# Side-chain swaps in an antibody Fv against a Rhodothermus PqqD family protein

A helix leucine, set among mostly acidic and polar neighbours, marked the site on the target, a PqqD family protein from Rhodothermus. The binder was an antibody Fv. All structures and outcomes were computed, and none was measured in an experiment.

Target sequence: MARYEPDPRVNFTRFDEGEGVLLHLETKSYYTLNATGVFIWEQLEAGRRTIEALVAALLDHYEVTQEEAERQVRAFLEELEQEGLVQRQV

Starting design: VH: EVQLVESGGGLVQPGGSLRLSCAASGFTFSGYSMNWVRQAPGKGLEWVGQILDKDFGYTTHYAESVKGRFTISRDDSKNSLYLQMNSLKTEDTAVYYCARGRLPKSKTGGYWGQGTTVTVSS VL: DIVMTQTPLSLSVTPGQPASISCKSSQSLTYLGRYTFLNWVLQKPGQSPQRLIYEASNRFSGVPDRFSGSGSGTDFTLKISRVEAEDVGVYYCMQTYELPTFGQGTKLEIK

Predicted structure:
């Protein structure tokens, strides 16, 4: 069961309308978040570190199918991992 | 009171186009996913497609039978949902309903409009 | 696509007697043992569909308590403890695990 850990060097800033940005303080990678991305990032910070835990959080908060919730979580984590903003651990 | 009112149905020839509208009132439209469901004469219900809300980027999904021919859109400022139907076929003949998505923790969900009839015939 | 299979397709019931409708899905609709993406819908004669049950067993507001849903995984049941005249219509199960699909419908008639 893979866990995704926020990189400790990432700074999260929340903007108007529920959007936000992640900045990696060393690499200067800059990643913008829509409202769903902000929600998932905040769940990661709160200790929800697996796909299943993040999907459950989406299902408790939004009116979506399991398929859409899983798609959103997987796509988000894949993008963040590619940008070095989270680390995938087994 | 929650209301969903479809309009724009009519008679159209195969290969033609038609645009359906759904006017919403009595709830915060922008916070809900919206669906189109159809029912051919004498047949059961068939889901056509959906459009998610702003938080999910207005993502759309379609049944395989309509993919590439139908387009769902919404205008949250007008509380309106749309279905653009192109390259219509006789098997698209149906009553078309708009339906609000469900709130998992709410017992007040599950609203459907009264439907609008589309007839595709030569 | 998840195939939803209802039995029976037609049911004739004397008023005051119970009714039971089965719905089976081609794959599990239960996620993490606690989210079940099964719904029941009723279409009364000449009316738009209305939702009855969500998450297999929860009644929508205004649905009489004589309606009850049960099941998990791939096997689900809708029960009406005492059928009344206003219960006539077609009952559909519908999954929302992925792109929604409906069962074929079960027509409930009196007598």
């Amino acid at each position: 069961m893979a866990r995704y850990e926020p990189d400790p060097r990432v700074n999260f800033t929340r903007f108007d309308e529920g959007e936000g940005v992640l900045l990696h303080l060393e690499t200067k990678s800059y990643y913008t978040l829509n409202a769903t991305g902000v929600f998932i990032w905040e769940q990661l910070e709160a200790g929800r570190r697996t796909i299943e835990a993040l999907v459950a959080a989406l299902l408790d908060h939004y009116e979506v199918t399991q398929e859409e919730a899983e798609r959103q979580v997987r796509a988000f984590l894949e993008e963040l991992e590619q940008e070095g903003l989270v680390q995938r651990q087994v | 009171e929650v209301q969903l009112v479809e309009s724009g149905g009519g008679l159209v020839q195969p290969g033609g186009s038609l645009r359906l509208s759904c006017a919403a009132s009595g709830f915060t439209f922008s916070g809900y996913s919206m669906n189109w469901v159809r029912q051919a004469p004498g047949k059961g219900l068939e889901w056509v497609g959906q459009i998610l809300d702003k938080d999910f980027g207005y993502t759309t999904h379609y049944a395989e039978s309509v993919k590439g021919r139908f387009t769902i859109s919404r205008d949250d400022s007008k509380n309106s949902l749309y279905l653009q139907m192109n390259s219509l076929k006789t098997e698209d003949t149906a009553v078309y309903y708009c339906a609000r998505g469900r709130l998992p923790k709410s017992k007040t969900g599950g609203y459907w409009g009264q439907g609008t009839t589309v007839t595709v015939s030569s | 696509d998840i195939v939803m299979t209802q039995t029976p397709l037609s049911l004739s019931v004397t008023p005051g007697q119970p009714a039971s409708i089965s719905c089976k899905s081609s794959q599990s609709l239960t996620y993490l043992g606690r989210y079940t993406f099964l719904n029941w819908v009723l279409q009364k004669p000449g009316q738009s569909p209305q939702r009855l049950i969500y998450e297999a067993s929860n009644r929508f507001s205004g649905v009489p308590d004589r309606f009850s849903g049960s099941g998990s995984g791939t096997d689900f049941t809708l029960k009406i403890s005492r059928v009344e005249a206003e219960d006539v219509g077609v009952y559909y199960c519908m999954q929302t695990y992925e792109l929604p699909t409906f069962g074929q419908g079960t027509k409930l008639e009196i007598k």

Numbering is sequential along each chain. Binder residues are labelled VH or VL, and all others belong to the target. Each variant was compared with the baseline, the best design up to that point.

## Isoleucine in place of VL Tyr35

With isoleucine in place of VL Tyr35, the target was predicted to be engaged far worse than by the starting design. This CDR-L1 tyrosine had lain against Ala56, Leu59 and Asp60, hydrogen bonding to Asp60 and the Ala56 backbone. The variant could not be placed reliably, perhaps because isoleucine supplies neither ring nor hydroxyl.

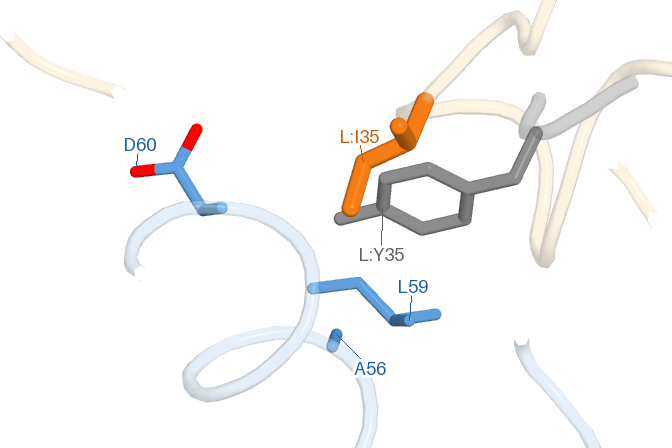
Isoleucine (orange) in place of VL Tyr35 (gray), with target Ala56, Leu59 and Asp60 (blue). The close-ups each come from a single predicted structure, whose polar contacts are dashed; some don't hold up in repeat predictions, and the text doesn't count them.

## Tryptophan in place of VH Phe56

When the binder acquired tryptophan in place of VH Phe56, the modelled complex was about as stable as before. The larger CDR-H2 ring kept contact with Tyr62, Val64, Glu68 and Gln72 and also reached Thr36, Leu58 and Ala69. VH Leu103 lost its hold on Glu63, which may have offset the gain. The phenylalanine was retained.

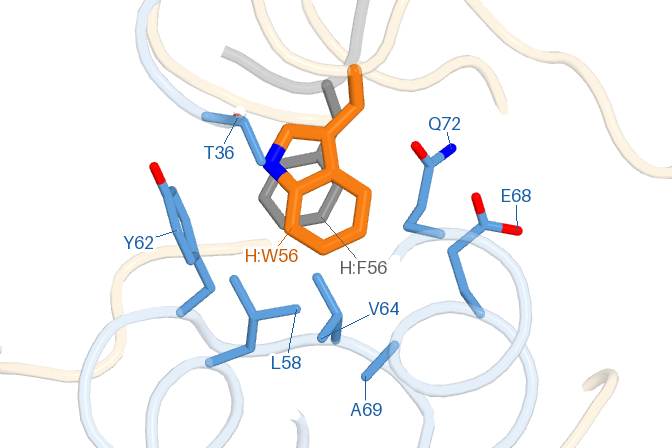
Tryptophan in place of VH Phe56, with target Thr36, Leu58, Tyr62, Val64, Glu68, Ala69 and Gln72.

## Isoleucine in place of VL Tyr35, alanine in place of VL Leu99

Once isoleucine replaced VL Tyr35 and alanine replaced VL Leu99, the Fv was predicted to bind far more loosely. The CDR-L3 leucine had only grazed Glu67. No dependable pose emerged, and the tyrosine swap alone had already been enough to cause that.

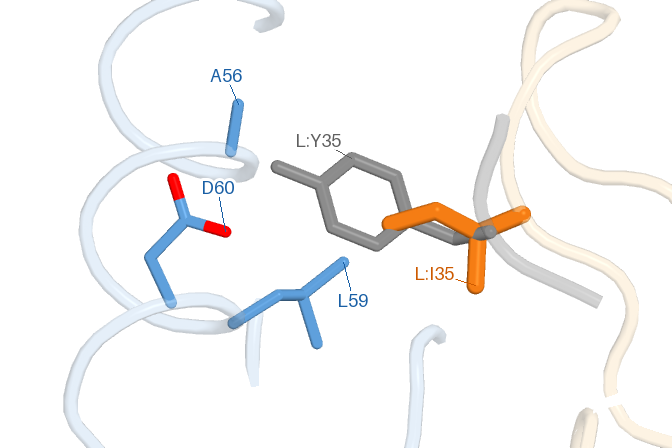
Isoleucine in place of VL Tyr35, laid onto the earlier pose, with target Ala56, Leu59 and Asp60.

## Lysines in place of VH Leu103 and VL Leu32

With lysines in place of VH Leu103 and VL Leu32, predicted engagement was far worse than for the baseline. The leucines had touched Glu63 and Glu52, respectively. Although both partners were acidic, the lysine variant found no reliable pose, and the effects of the swaps could not be separated.

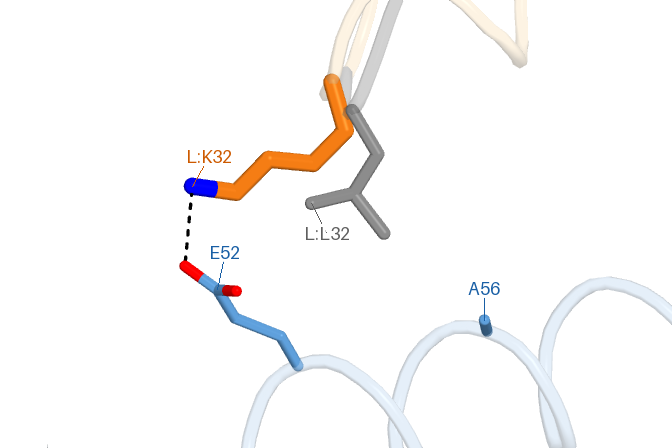
Lysine in place of VL Leu32, with target Glu52 and Ala56.

## Valine in place of VL Leu32

Given valine in place of VL Leu32, the complex was computed to be less stable. Either side chain rested against Glu52 from CDR-L1, so the contacts did not explain the decline.

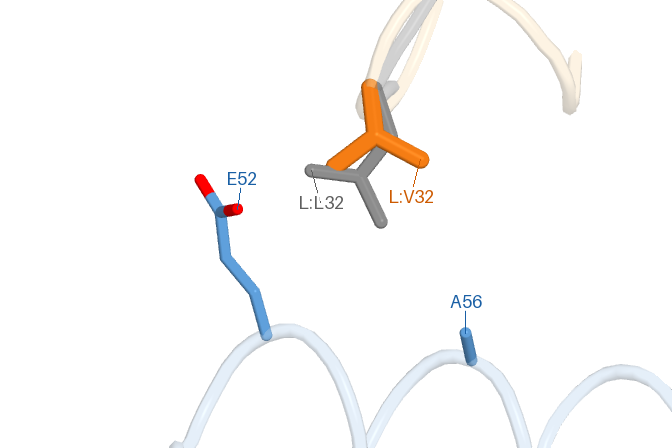
Valine in place of VL Leu32, with target Glu52 and Ala56.

## Arginine in place of VL Leu99

Once arginine stood in place of VL Leu99, the Fv was expected to bind much as before. Like the leucine, it only brushed Glu67, forming no salt bridge, while VH Phe56 lost contact with Glu68. The swap was not kept.

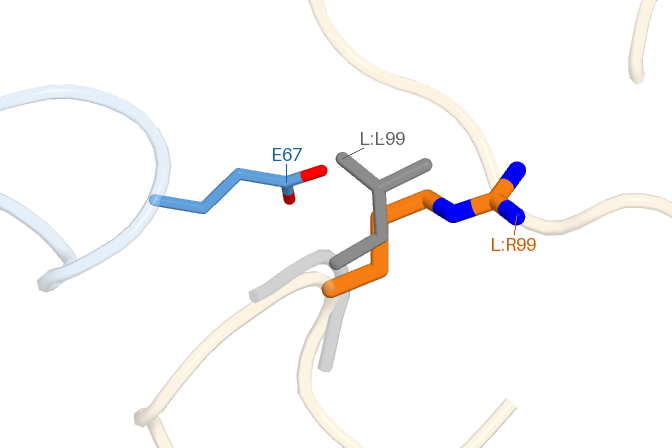
Arginine in place of VL Leu99, with target Glu67.

## Lysine in place of VH Pro104

With lysine in place of VH Pro104, the target was predicted to be engaged better, and this variant became the baseline. The CDR-H3 proline had scarcely reached Glu63, whereas lysine hydrogen bonded to the Leu59 backbone and lay along Asp60, His61 and Tyr62. Its amine probably suited the end of this helix, where backbone carbonyls tend to be exposed. VH Arg102 gained a salt bridge to Glu63, while VH Leu103 let go of Glu63 and VH Phe56 of Glu68.

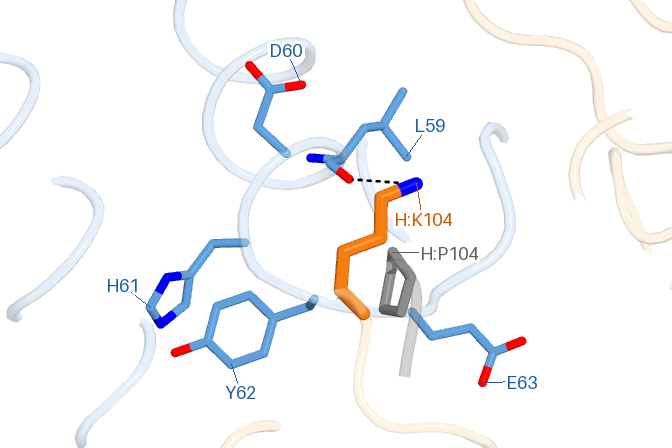
Lysine in place of VH Pro104, the old binder laid onto the new pose, with target Leu59 through Glu63.

## Leucine in place of VL Tyr97

When the binder acquired leucine in place of VL Tyr97, the modelled complex was less stable. Main-chain hydrogen bonds from this CDR-L3 position to Gln66 and Glu67 survived, but the tyrosine's packing and additional hydrogen bond with Gln66 were lost.

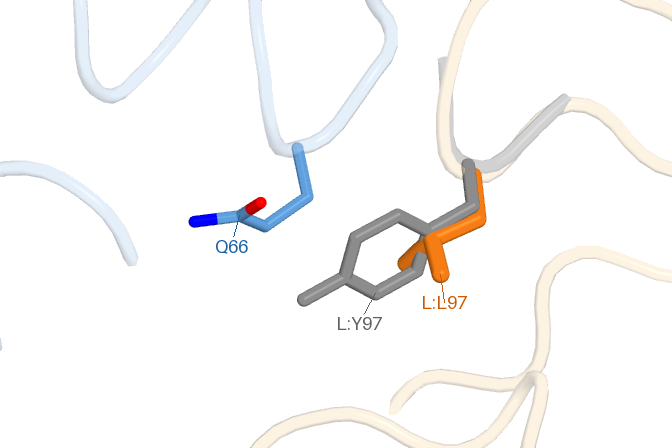
Leucine in place of VL Tyr97, with target Gln66.

## Serine in place of VH Gly57

Once serine stood in place of VH Gly57, the Fv was predicted to bind more tightly, and the swap was carried forward. The CDR-H2 glycine had made no lasting contact, whereas serine hydrogen bonded to Asn34 in a target loop. That apparently outweighed the loss of a backbone hydrogen bond between VH Asp55 and Thr36.

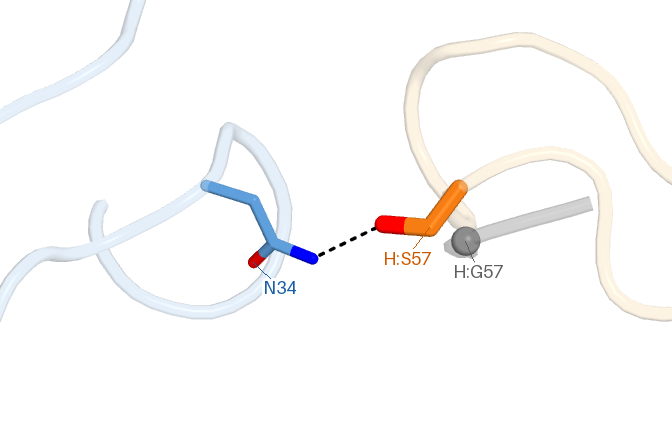
Serine in place of VH Gly57, with target Asn34.

## Arginine in place of VH Lys104

With arginine in place of VH Lys104, computed engagement was worse than for the baseline. Arginine kept the bond to the Leu59 backbone and added a backbone hydrogen bond with Glu63, but leaned on Leu59 instead of Asp60, His61 and Tyr62. The salt bridge from VH Lys54 to Glu17 and the hydrogen bond from VH His61 to Arg71 also disappeared. Shape therefore seemed to matter as well as charge.

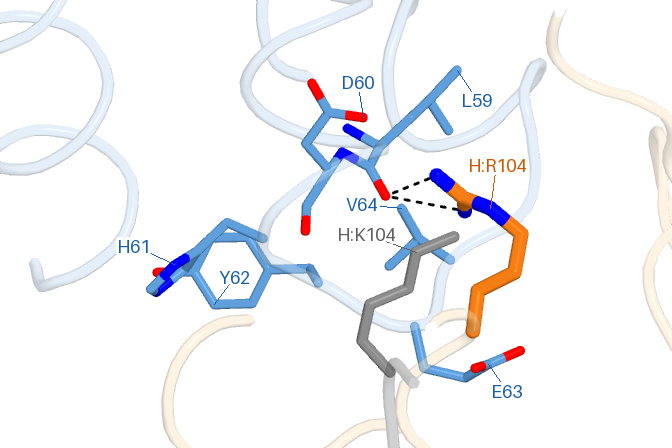
Arginine in place of VH Lys104, with target Leu59 through Val64.

## Isoleucine in place of VL Tyr35 on the updated baseline

Given isoleucine in place of VL Tyr35, the updated complex was predicted to be far less stable. Again no trustworthy pose was found, suggesting that the VH gains could not replace the tyrosine's contacts with Ala56, Leu59 and Asp60.

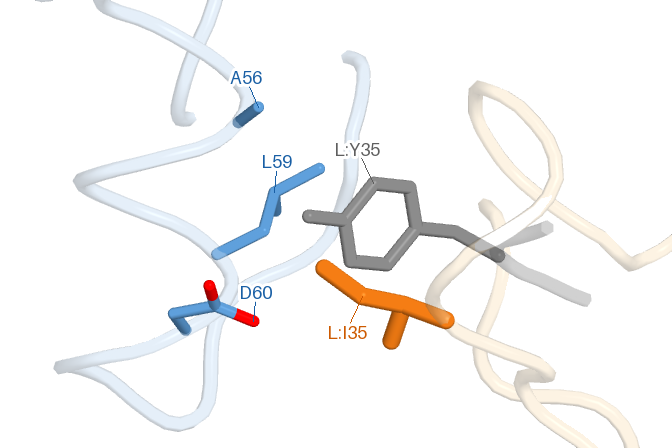
Isoleucine in place of VL Tyr35, with target Ala56, Leu59 and Asp60.

## Phenylalanine in place of VL Tyr35, glutamine in place of VL Phe37

Once phenylalanine replaced VL Tyr35 and glutamine replaced VL Phe37, the Fv was expected to bind far more loosely. Phenylalanine preserved the tyrosine's packing but not its hydrogen bonds. Glutamine, also in CDR-L1, traded contact with Leu59, Thr65 and Gln66 for a hydrogen bond to the Val64 backbone. Some VH contacts changed too, and neither swap could be blamed alone.

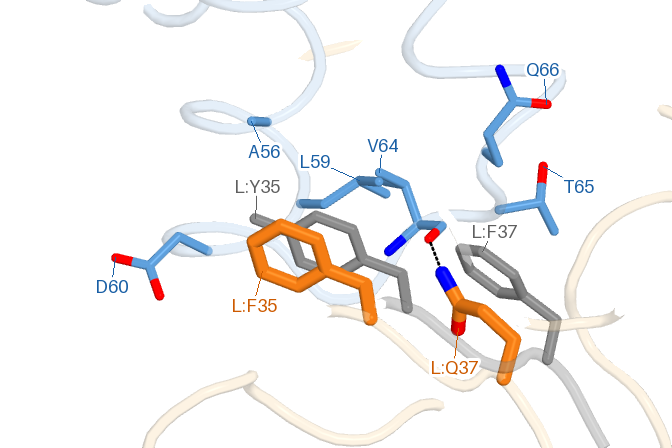
Phenylalanine in place of VL Tyr35 and glutamine in place of VL Phe37, with target Ala56, Leu59, Asp60, Val64, Thr65 and Gln66.

## Asparagine in place of VH Ser33

With asparagine in place of VH Ser33, the target was predicted to be engaged better, making this the baseline. The CDR-H1 serine had lacked a consistent partner. Asparagine hydrogen bonded to the Glu63 backbone, presumably because its amide reached farther toward that loop.

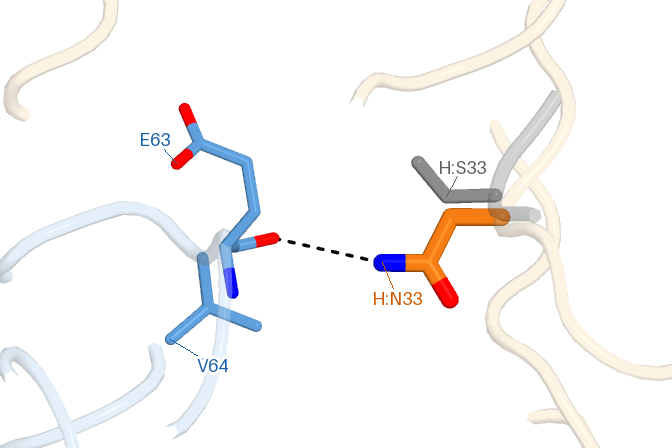
Asparagine in place of VH Ser33, with target Glu63 and Val64.

## Leucine in place of VL Tyr97 on the updated baseline

When this baseline acquired leucine in place of VL Tyr97, the modelled complex was less stable. This time leucine kept the packing against Gln66 as well as the main-chain bonds, although VH Asp55 lost its backbone bond to Thr36. Both leucine variants lacked the tyrosine's additional hydrogen bond to Gln66, a plausible shared cause.

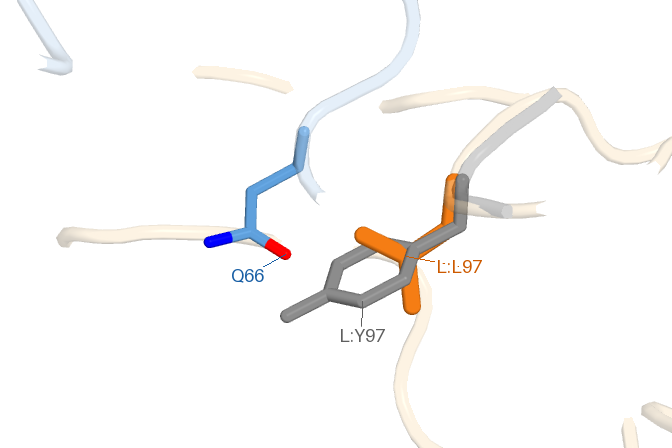
Leucine in place of VL Tyr97, with target Gln66.

## Histidine in place of VL Phe37

Once histidine stood in place of VL Phe37, the Fv was predicted to bind more loosely. Histidine still touched Leu59 and Gln66 and hydrogen bonded to the latter, but lost Thr65. Glu63 switched its salt bridge from VH Arg102 to VL Arg51. The smaller, more polar ring was probably a poorer partner for Leu59.

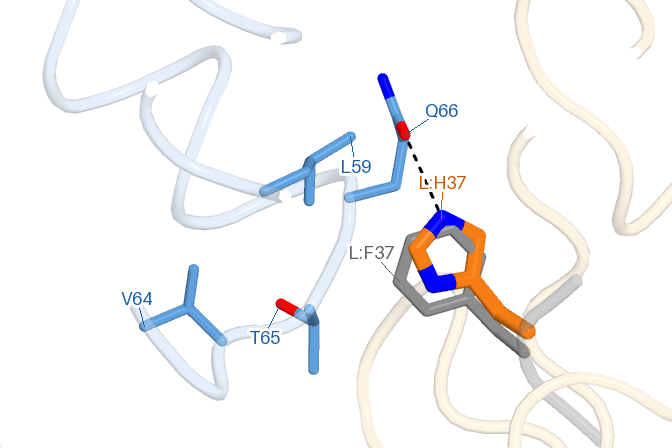
Histidine in place of VL Phe37, with target Leu59, Val64, Thr65 and Gln66.

## Valine in place of VL Phe37

With valine in place of VL Phe37, computed engagement was far worse than for the baseline. This position lost its contacts with Leu59, Thr65 and Gln66, and the binder shifted on the target, rearranging VH contacts. Valine, though hydrophobic, seemed too short to fill the ring's space.

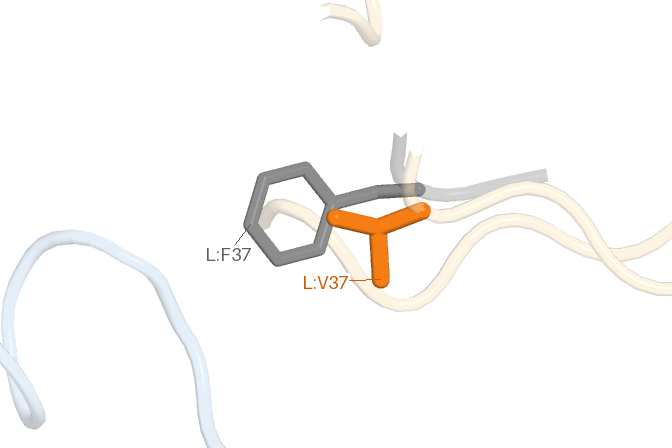
Valine in place of VL Phe37, the old binder laid onto the new pose, with no target residue near enough to draw.

## Aspartate in place of VH Thr108, serine in place of VL Glu98

Given aspartate in place of VH Thr108 and serine in place of VL Glu98, the complex was predicted to be more stable, and both swaps were kept. In CDR-L3, serine maintained contact with Glu67 while removing a negative charge beside it. In CDR-H3, neither threonine nor aspartate touched the target consistently. Relief of repulsion was a plausible explanation, but no variant isolated it.

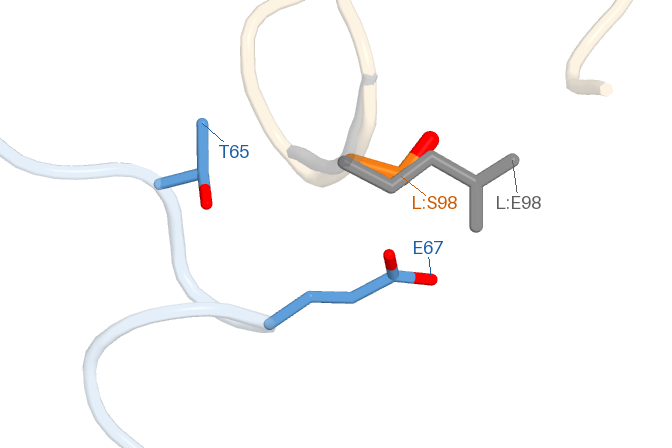
Serine in place of VL Glu98, with target Thr65 and Glu67.

## The final design and the target's preferences

The best design carried VH Asn33, VH Ser57, VH Lys104, VH Asp108 and VL Ser98. It was predicted to bind far better than the start, and its interface was modelled with confidence.

Final design: VH: EVQLVESGGGLVQPGGSLRLSCAASGFTFSGYNMNWVRQAPGKGLEWVGQILDKDFSYTTHYAESVKGRFTISRDDSKNSLYLQMNSLKTEDTAVYYCARGRLKKSKDGGYWGQGTTVTVSS VL: DIVMTQTPLSLSVTPGQPASISCKSSQSLTYLGRYTFLNWVLQKPGQSPQRLIYEASNRFSGVPDRFSGSGSGTDFTLKISRVEAEDVGVYYCMQTYSLPTFGQGTKLEIK

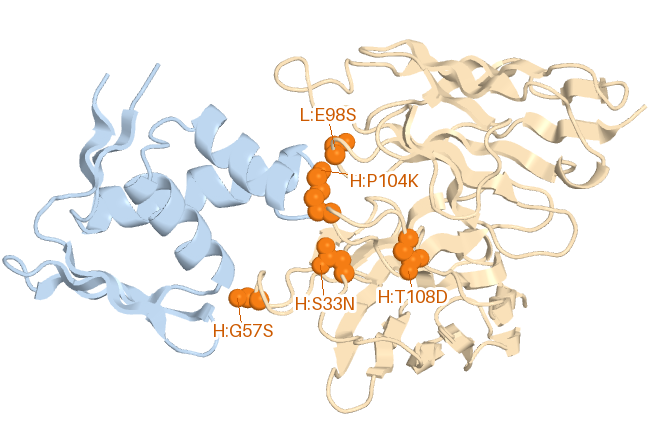
The final complex, with the target pale blue, the binder pale orange and side chains that differ from the start as orange spheres.

On VL, the predictions favored aromatic side chains against the target's helices. VL Tyr35 and VL Phe37 covered Leu59, with the tyrosine also bonding to Ala56 and Asp60, while VL Tyr97 held Gln66. Leucine was preferred to valine at VL position 32. A neutral residue at VL position 98 appeared to suit Glu67, though it was tested only alongside VH Asp108.

On VH, they favored hydrogen-bonding side chains at positions that had made little contact: asparagine at VH 33 for the Glu63 backbone, serine at VH 57 for Asn34, and lysine at VH 104 for the Leu59 backbone and, in the final model, a salt bridge with Glu63. Either phenylalanine or tryptophan served at VH 56, against Tyr62 and Val64.

The predictions disfavored aliphatic replacements for the tested VL rings, a polar ring at VL 37 and arginine at VH 104. Although the site was acidic, simply placing positive charge near its glutamates did not reliably improve predicted binding.